# Mutating a minibinder against orotate phosphoribosyltransferase

Target, a bacterial orotate phosphoribosyltransferase: MENREKLLQLLKEKALRFGQFVLASGRKSDYYINGKLVSLDPEGLYLLSEIILDRVKNDKVDAIGGMTLGADPMVGGVIVLAGQRGLPLRGFIVRKERKGHGTESQVEGTLRKGDRVVIVEDVSTTGGSSLKAIKVVEELGCQVVKVIALLDRDEGTRENFSKGGYKYEPIFTTSDLGIEA

Starting minibinder, 75 residues: VNFTVSAKRIDDDDDDIYELTFTFENGTEVTPTNVQIGDEVTITDPETGASVKVRLIYADDDDDDAVVVEILSQR

Co-folded model of the target and the binder:
Amino acid sequence: MENREKLLQLLKEKALRFGQFVLASGRKSDYYINGKLVSLDPEGLYLLSEIILDRVKNDKVDAIGGMTLGADPMVGGVIVLAGQRGLPLRGFIVRKERKGHGTESQVEGTLRKGDRVVIVEDVSTTGGSSLKAIKVVEELGCQVVKVIALLDRDEGTRENFSKGGYKYEPIFTTSDLGIEA
Amino acid sequence: VNFTVSAKRIDDDDDDIYELTFTFENGTEVTPTNVQIGDEVTITDPETGASVKVRLIYADDDDDDAVVVEILSQR
Repeated sequence: MENREKLLQLLKEKALRFGQFVLASGRKSDYYINGKLVSLDPEGLYLLSEIILDRVKNDKVDAIGGMTLGADPMVGGVIVLAGQRGLPLRGFIVRKERKGHGTESQVEGTLRKGDRVVIVEDVSTTGGSSLKAIKVVEELGCQVVKVIALLDRDEGTRENFSKGGYKYEPIFTTSDLGIEA
Repeated sequence: VNFTVSAKRIDDDDDDIYELTFTFENGTEVTPTNVQIGDEVTITDPETGASVKVRLIYADDDDDDAVVVEILSQR
């Protein structure tokens, strides 16, 4: 609980920006969240990694990863803590596109058929980025255990993951920021 | 001034350069190109003369919903 409250304060102080924003859907928003200002912050990444590792340590997870670039610092932080604790949790990153020539993989890191994986995302609006990452890892024969987001903007992600049958565990929502949906 | 916005990455994987499409309520489209994150562009609806200055805050062409612009001014 203390780690989560500290992370919430950092998110409010460093990542939250008020203004007049327009998203792809045409939805107007008076705020924007840049989760990387927390996940690339030394205290922010530590707290975030502790929370994520605690949430997955009992789920028999083989690897943790997500779509580049939002996932990249989160994955790094979590696997460093896992290494310190002797946990065999590997990291992976899903690329936007496959590499060019020859046999090419859309995944950086090691995934094996049958791996149980967790997907991470910094800020989710619809979950589209994580759903793309899910499709890639499932095509490789992995099982997605859950999806964890630093922040859910409550703009359809929960519904989209429910339709797909995926367990979704955002750390924070807009309600936690004091923003009405 | 109301609009929707989409982004398409131009074919250079080494640079995150986008073509933005702004669609106004009347259906008119304006498509500034060679836009990078942090750039400011001014778009004008040729039918109404309405003008909006925006900044590209975020874009990811793998997710059609992953574009954000900030309205800086409008006329």

The target site included a strand carrying Gln20 to Leu23, nearby Tyr32, and charged residues such as Arg17 and Lys96. The binder's sixth strand initially paired with the target backbone at Gln20, Val22 and Ala24. All structures and binding outcomes here came from computation, not experiment. Each variant was built on and compared with the best design so far, called the reference.

## 1. Asp13 to Asn, Asp63 to Gly, Glu70 to Val

In the binder's loops, Asp13 had no lasting contact and Asp63 grazed target Ser129 and Lys132. Glu70, on strand 6, formed a salt bridge with target Arg17 and lay against Phe21. Computed binding fell sharply, and the variant could not be placed reliably. Losing the salt bridge may have contributed, but that mutation was not isolated.

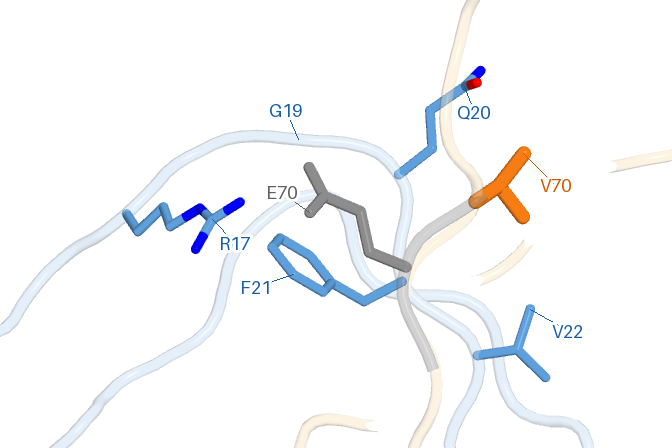
Glu70 to Val, overlaid on the earlier pose, with the old side chain gray, the new one orange, and target residues including Arg17 and Phe21 blue. Dashes in these pictures mark polar contacts in a single prediction; the text counts only contacts that most of the models share.

## 2. Tyr58 to Pro, Asp63 to Leu, Val68 to Trp

Binder Tyr58, on strand 5, brushed target Tyr32, and Asp63 made only marginal contact. Val68, on strand 6, rested on target Phe21, Leu23 and Tyr32. Computed binding went up, and this variant became the reference.

In a shifted pose, the Pro58 backbone hydrogen-bonded to target Tyr32, Leu63 covered target Gly128 and Ser129, and Trp68 additionally reached target Arg153. Binder Asp60 engaged target Tyr32 and Ile33, while Val67 lost its pairing with target Ala24. The gains plausibly outweighed that loss, though no single mutation could be credited.

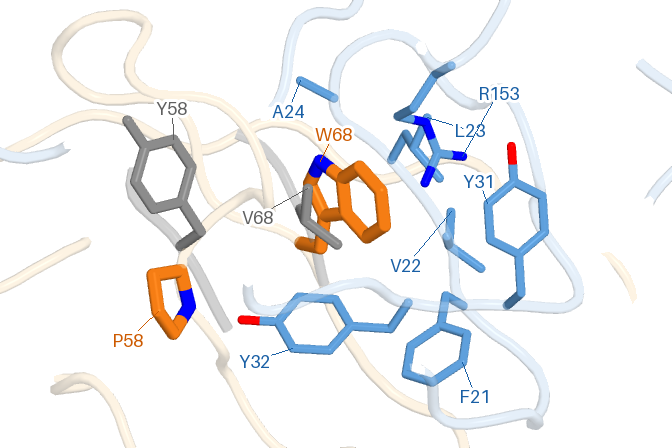
Val68 to Trp and Tyr58 to Pro, with target Phe21, Leu23, Tyr32 and Arg153.

## 3. Asp60 to Glu

Binder loop residue Asp60 touched target Tyr32, hydrogen-bonded to the Ile33 backbone and formed a salt bridge with Arg153. Lengthening it left computed binding about level. Glu60 added target Val123 and kept the same polar interactions, but losses elsewhere, including the salt bridge from binder Asp64 to target Lys96, may have offset any gain.

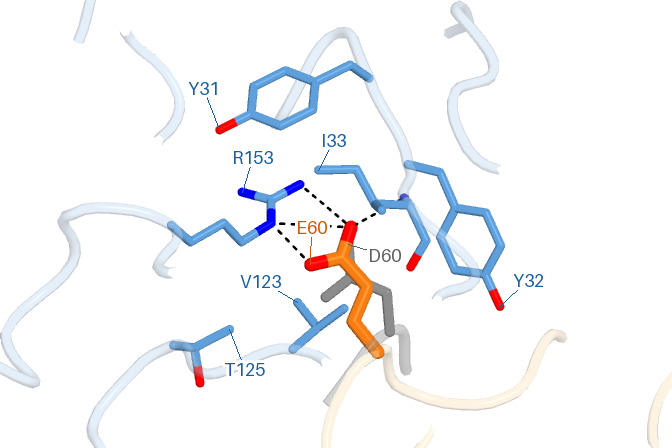
Asp60 to Glu beside target Tyr32, Ile33, Val123 and Arg153.

## 4. Asp60 to Glu, Trp68 to Val, Val69 to Ile

Binder Asp60 and Trp68 both contacted target Tyr32 and Arg153, while Val69 met target Val22 through backbone and side chain. The combination was computed to be favorable and was carried forward.

Glu60 retained the salt bridge, Val68 touched target Phe21, Leu23 and Tyr32 without reaching Arg153, and Ile69 kept only the backbone bond. Because Glu60 alone had been neutral, the gain probably required one or both strand mutations, perhaps in concert with it.

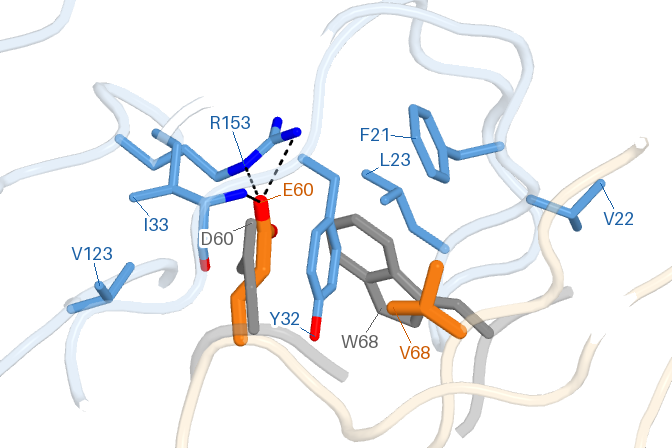
Asp60 to Glu and Trp68 to Val, with target Phe21, Tyr32 and Arg153.

## 5. Ile71 to Tyr

On binder strand 6, Ile71 lay against target Gln20 and paired with its backbone. With tyrosine, computed binding went down. Both interactions persisted, so the contacts did not explain the decline.

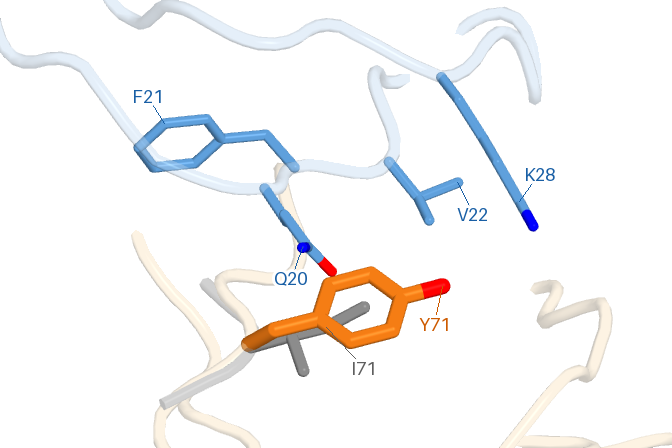
Ile71 to Tyr near target Gln20, Val22 and Lys28.

## 6. Ile69 to Trp

Binder Ile69 shared a backbone hydrogen bond with target Val22. Its replacement was computed to be strongly unfavorable. Trp69 kept the bond and pressed against Val22, which lost its contact with binder Val5. The bulky indole may have crowded the area where binder strands 1 and 6 met the target.

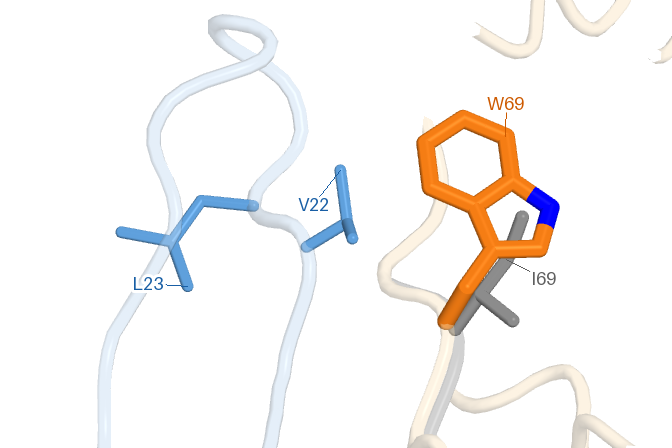
Ile69 to Trp with target Val22 and Leu23.

## 7. Ile57 to Leu

Ile57, on binder strand 5, sat against the rings of target Phe21 and Tyr32. Computed binding hardly moved, and the reference stood. Leu57 touched both rings, suggesting that either aliphatic shape suited this aromatic patch.

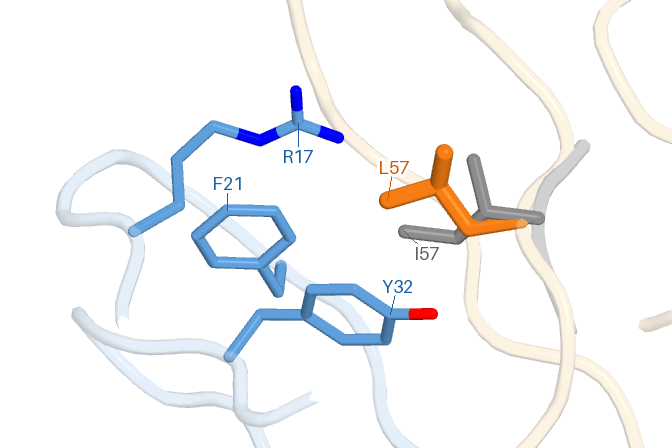
Ile57 to Leu beside target Arg17, Phe21 and Tyr32.

## 8. Glu60 to Gly

This mutation removed the binder side chain that engaged target Tyr32, Ile33 and Arg153. Computed binding was essentially unchanged. Gly60 made only glancing contacts, and binder Asp62 lost its salt bridge with target Lys36. These charge pairs apparently added little net benefit, perhaps because forming them cost interactions with water.

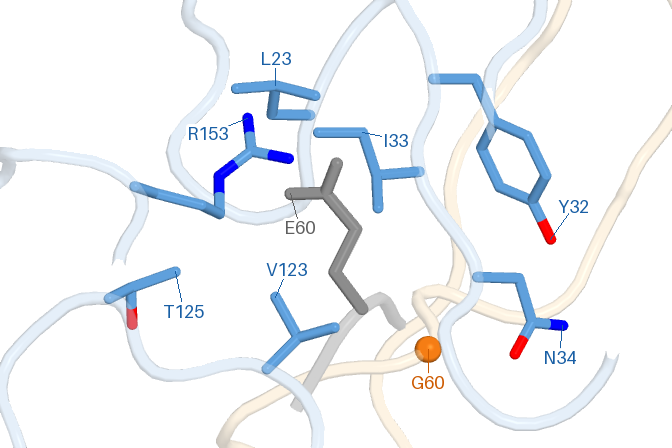
Glu60 to Gly with target Tyr32, Ile33 and Arg153.

## 9. Glu60 to Leu

A nonpolar side chain replaced the binder carboxylate that bonded to target Ile33 and Arg153. Computed binding dropped steeply. Leu60 settled against target Tyr32 and Asn34 as the pose shifted. Binder Asp62 left target Lys36 for a position near acidic Glu121, and binder Val5 lost target Val22. Since glycine was tolerated, rearrangement was a likelier cause than the missing charge.

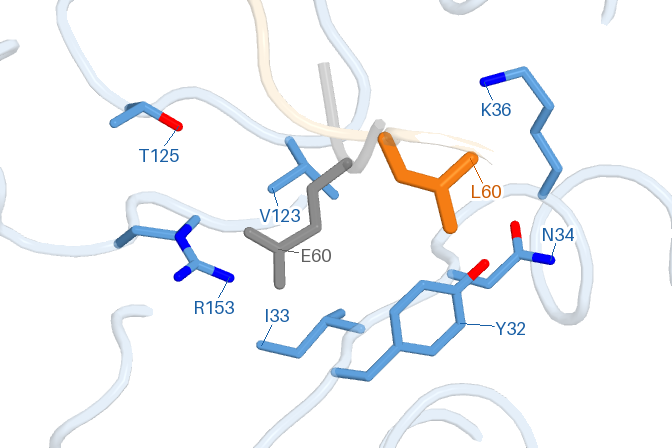
Glu60 to Leu near target Tyr32, Asn34 and Arg153.

## 10. Glu60 to Tyr

Here an aromatic ring replaced the binder's salt-bridge partner for target Arg153. The mutation was computed to be roughly neutral, and Glu60 stayed. Like leucine, Tyr60 touched target Tyr32 and Asn34, and binder Asp62 again approached target Glu121. Those shared changes therefore could not explain leucine's penalty, which more plausibly involved its pose shift or the lost Val5 contact.

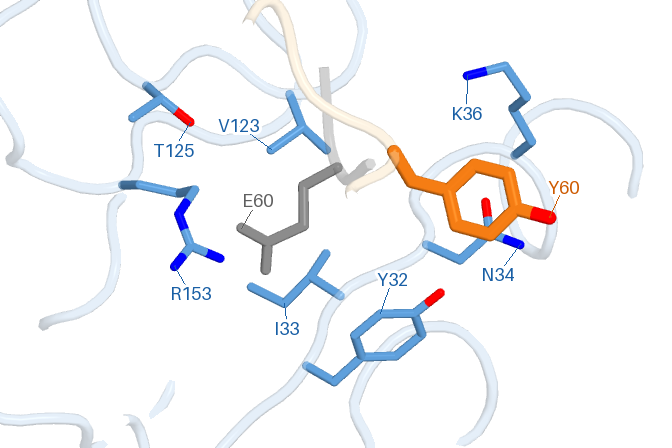
Glu60 to Tyr with target Tyr32, Asn34 and Lys36.

## 11. Ile71 to Phe

Binder Ile71, which contacted target Gln20, was exchanged for a ring without a hydroxyl. The exchange was computed to be unfavorable. Phe71 preserved the contacts, as tyrosine had, so the position may have preferred a smaller, beta-branched side chain.

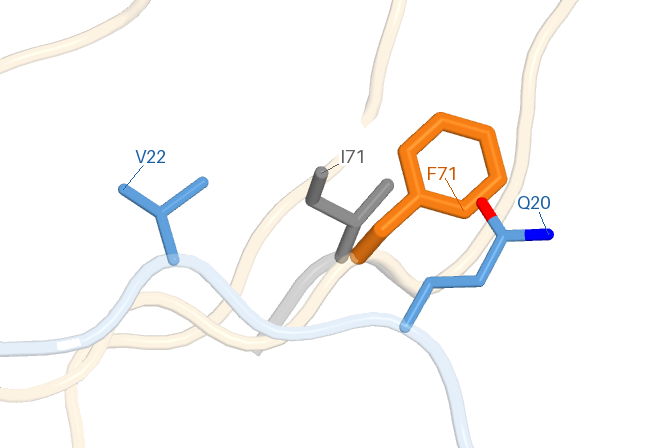
Ile71 to Phe beside target Gln20 and Val22.

## 12. Pro58 to Asp, Glu60 to Asp, Ile69 to Val

In the reference, Pro58 bonded to target Tyr32, Glu60 to target Ile33 and Arg153, and Ile69 to target Val22. Together the mutations lowered computed binding.

Asp58 and Val69 hydrogen-bonded to the same partners, but the binder moved and Asp60 paired with target Lys36 and Lys96. Binder Asp62 lost its own bridge to Lys36, suggesting competition between the acids, although the mutations' effects could not be separated.

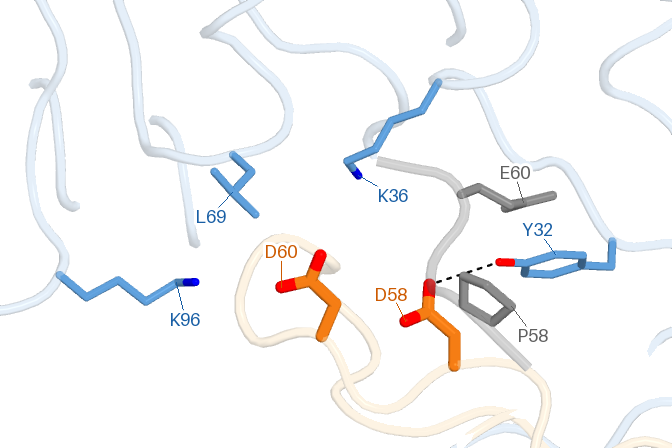
Glu60 to Asp and Pro58 to Asp, with the old binder overlaid on the new pose near target Tyr32, Lys36 and Lys96.

## 13. Asp61 to Tyr, Asp62 to Lys, Val68 to Tyr

Binder Asp61 hydrogen-bonded to target Thr125, Asp62 engaged target Lys36, Thr68, Gly70 and Lys96, and Val68 occupied the aromatic patch. Computed binding went far down, leaving no dependable pose. Charge reversal beside target lysines and crowding by two new rings were both possible causes.

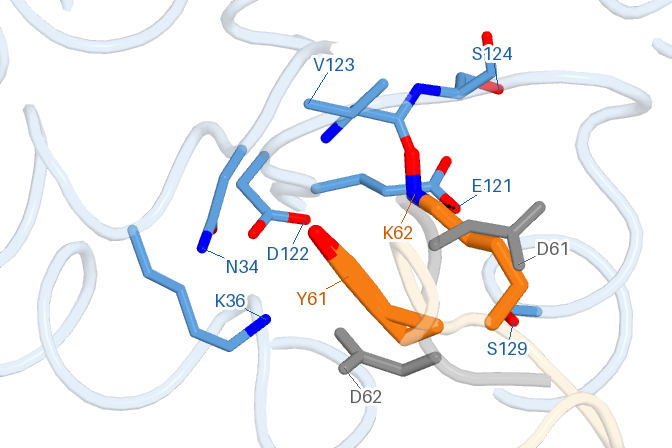
Asp62 to Lys and Asp61 to Tyr, with target Lys36, Glu121 and Asp122.

## 14. Leu63 to Gln

Binder loop residue Leu63 lay on the target helix at Gly128 and Ser129. Little changed in computed binding. Gln63 gave up that packing and merely skimmed target Thr125, implying that the helix contact was dispensable.

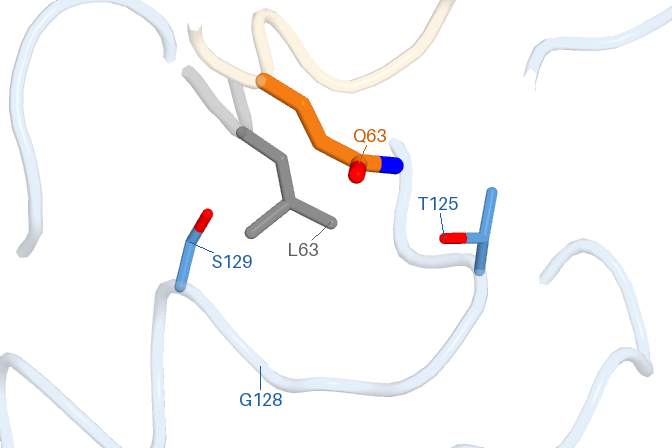
Leu63 to Gln near target Thr125, Gly128 and Ser129.

## 15. Val5 to Ala

Val5, on binder strand 1, rested against target Val22. Trimming it raised computed binding, giving a new reference. Ala5 still touched Val22, and the backbone of binder Phe3 gained a hydrogen bond to target Lys28. The smaller side chain probably let the strand settle closer.

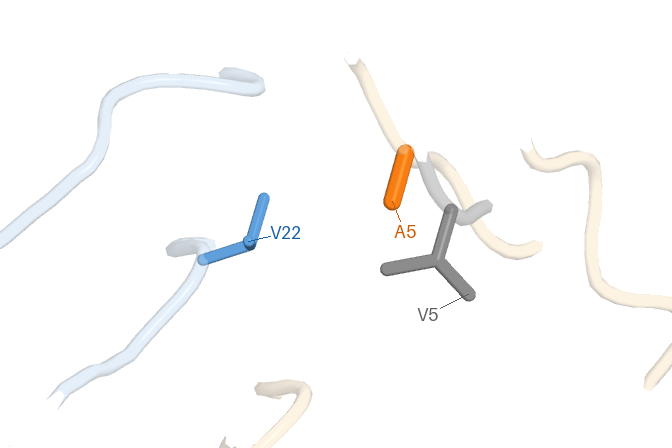
Val5 to Ala beside target Val22.

## 16. Glu60 to Asp, Asp64 to Glu, Val67 to Ala

Binder Glu60 and Asp64 formed salt bridges with target Arg153 and Lys96, respectively, while Val67 grazed target Val22 to Ala24. This set was computed to be unfavorable. Both bridges gave way to faint contacts, and Ala67 remained peripheral. Loosening two loop attachments at once may have been responsible.

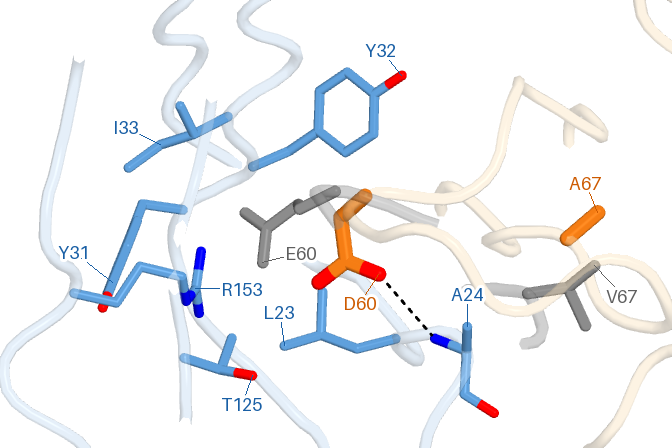
Glu60 to Asp and Val67 to Ala, with target Ala24, Tyr32 and Arg153.

## 17. Val67 to Ala

Binder Val67, on strand 6 at the fringe of target Val22 to Ala24, was now mutated alone. Computed binding held steady, and Ala67 was similarly remote. The previous decline thus probably involved the loop mutations.

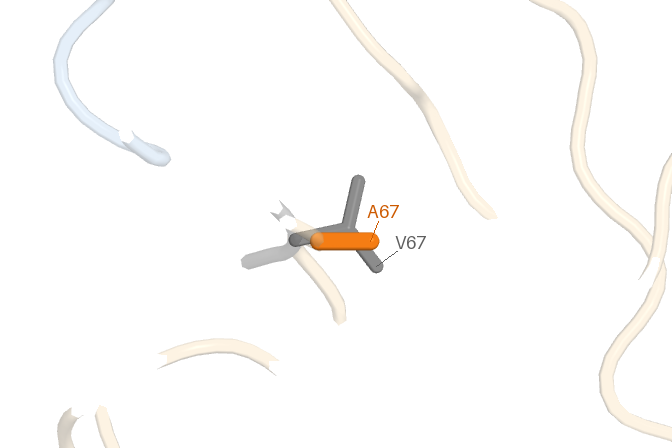
Val67 to Ala, with no target residue near enough to be drawn.

## The final design and what the predictions favored

Variant 15 was the best overall: VNFTASAKRIDDDDDDIYELTFTFENGTEVTPTNVQIGDEVTITDPETGASVKVRLIPAEDDLDDAVVIEILSQR

It carried Val5 to Ala, Tyr58 to Pro, Asp60 to Glu, Asp63 to Leu and Val69 to Ile. Its computed binding was far above that of the start, and its interface was predicted with confidence.

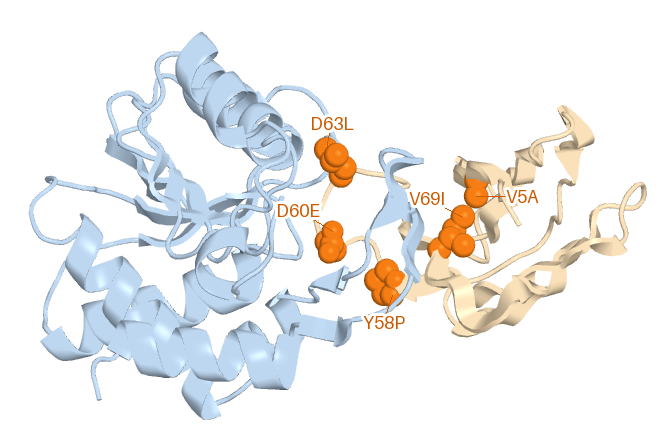
The final complex, with the target pale blue, the binder pale orange and side chains differing from the start as orange spheres.

The predictions favored a binder strand paired with target Val22 and Gln20 through positions 69 and 71, surrounded by compact nonpolar side chains. These were isoleucine at both positions, alanine at 5, and, against the target's Phe21 and Tyr32 patch, valine at 68 and isoleucine or leucine at 57. Tryptophan at 69 and phenylalanine or tyrosine at 71 were choices to avoid.

The favored design also kept binder acids facing complementary target residues: Glu70 at Arg17, Asp61 at Thr125, Asp62 at Lys36 and Asp64 at Lys96. Variants altering them lost computed binding, though always alongside other mutations. Binder positions 63 and 67 tolerated the single substitutions tried. Position 60 accepted glutamate, glycine or tyrosine, but leucine there was predicted to be very costly.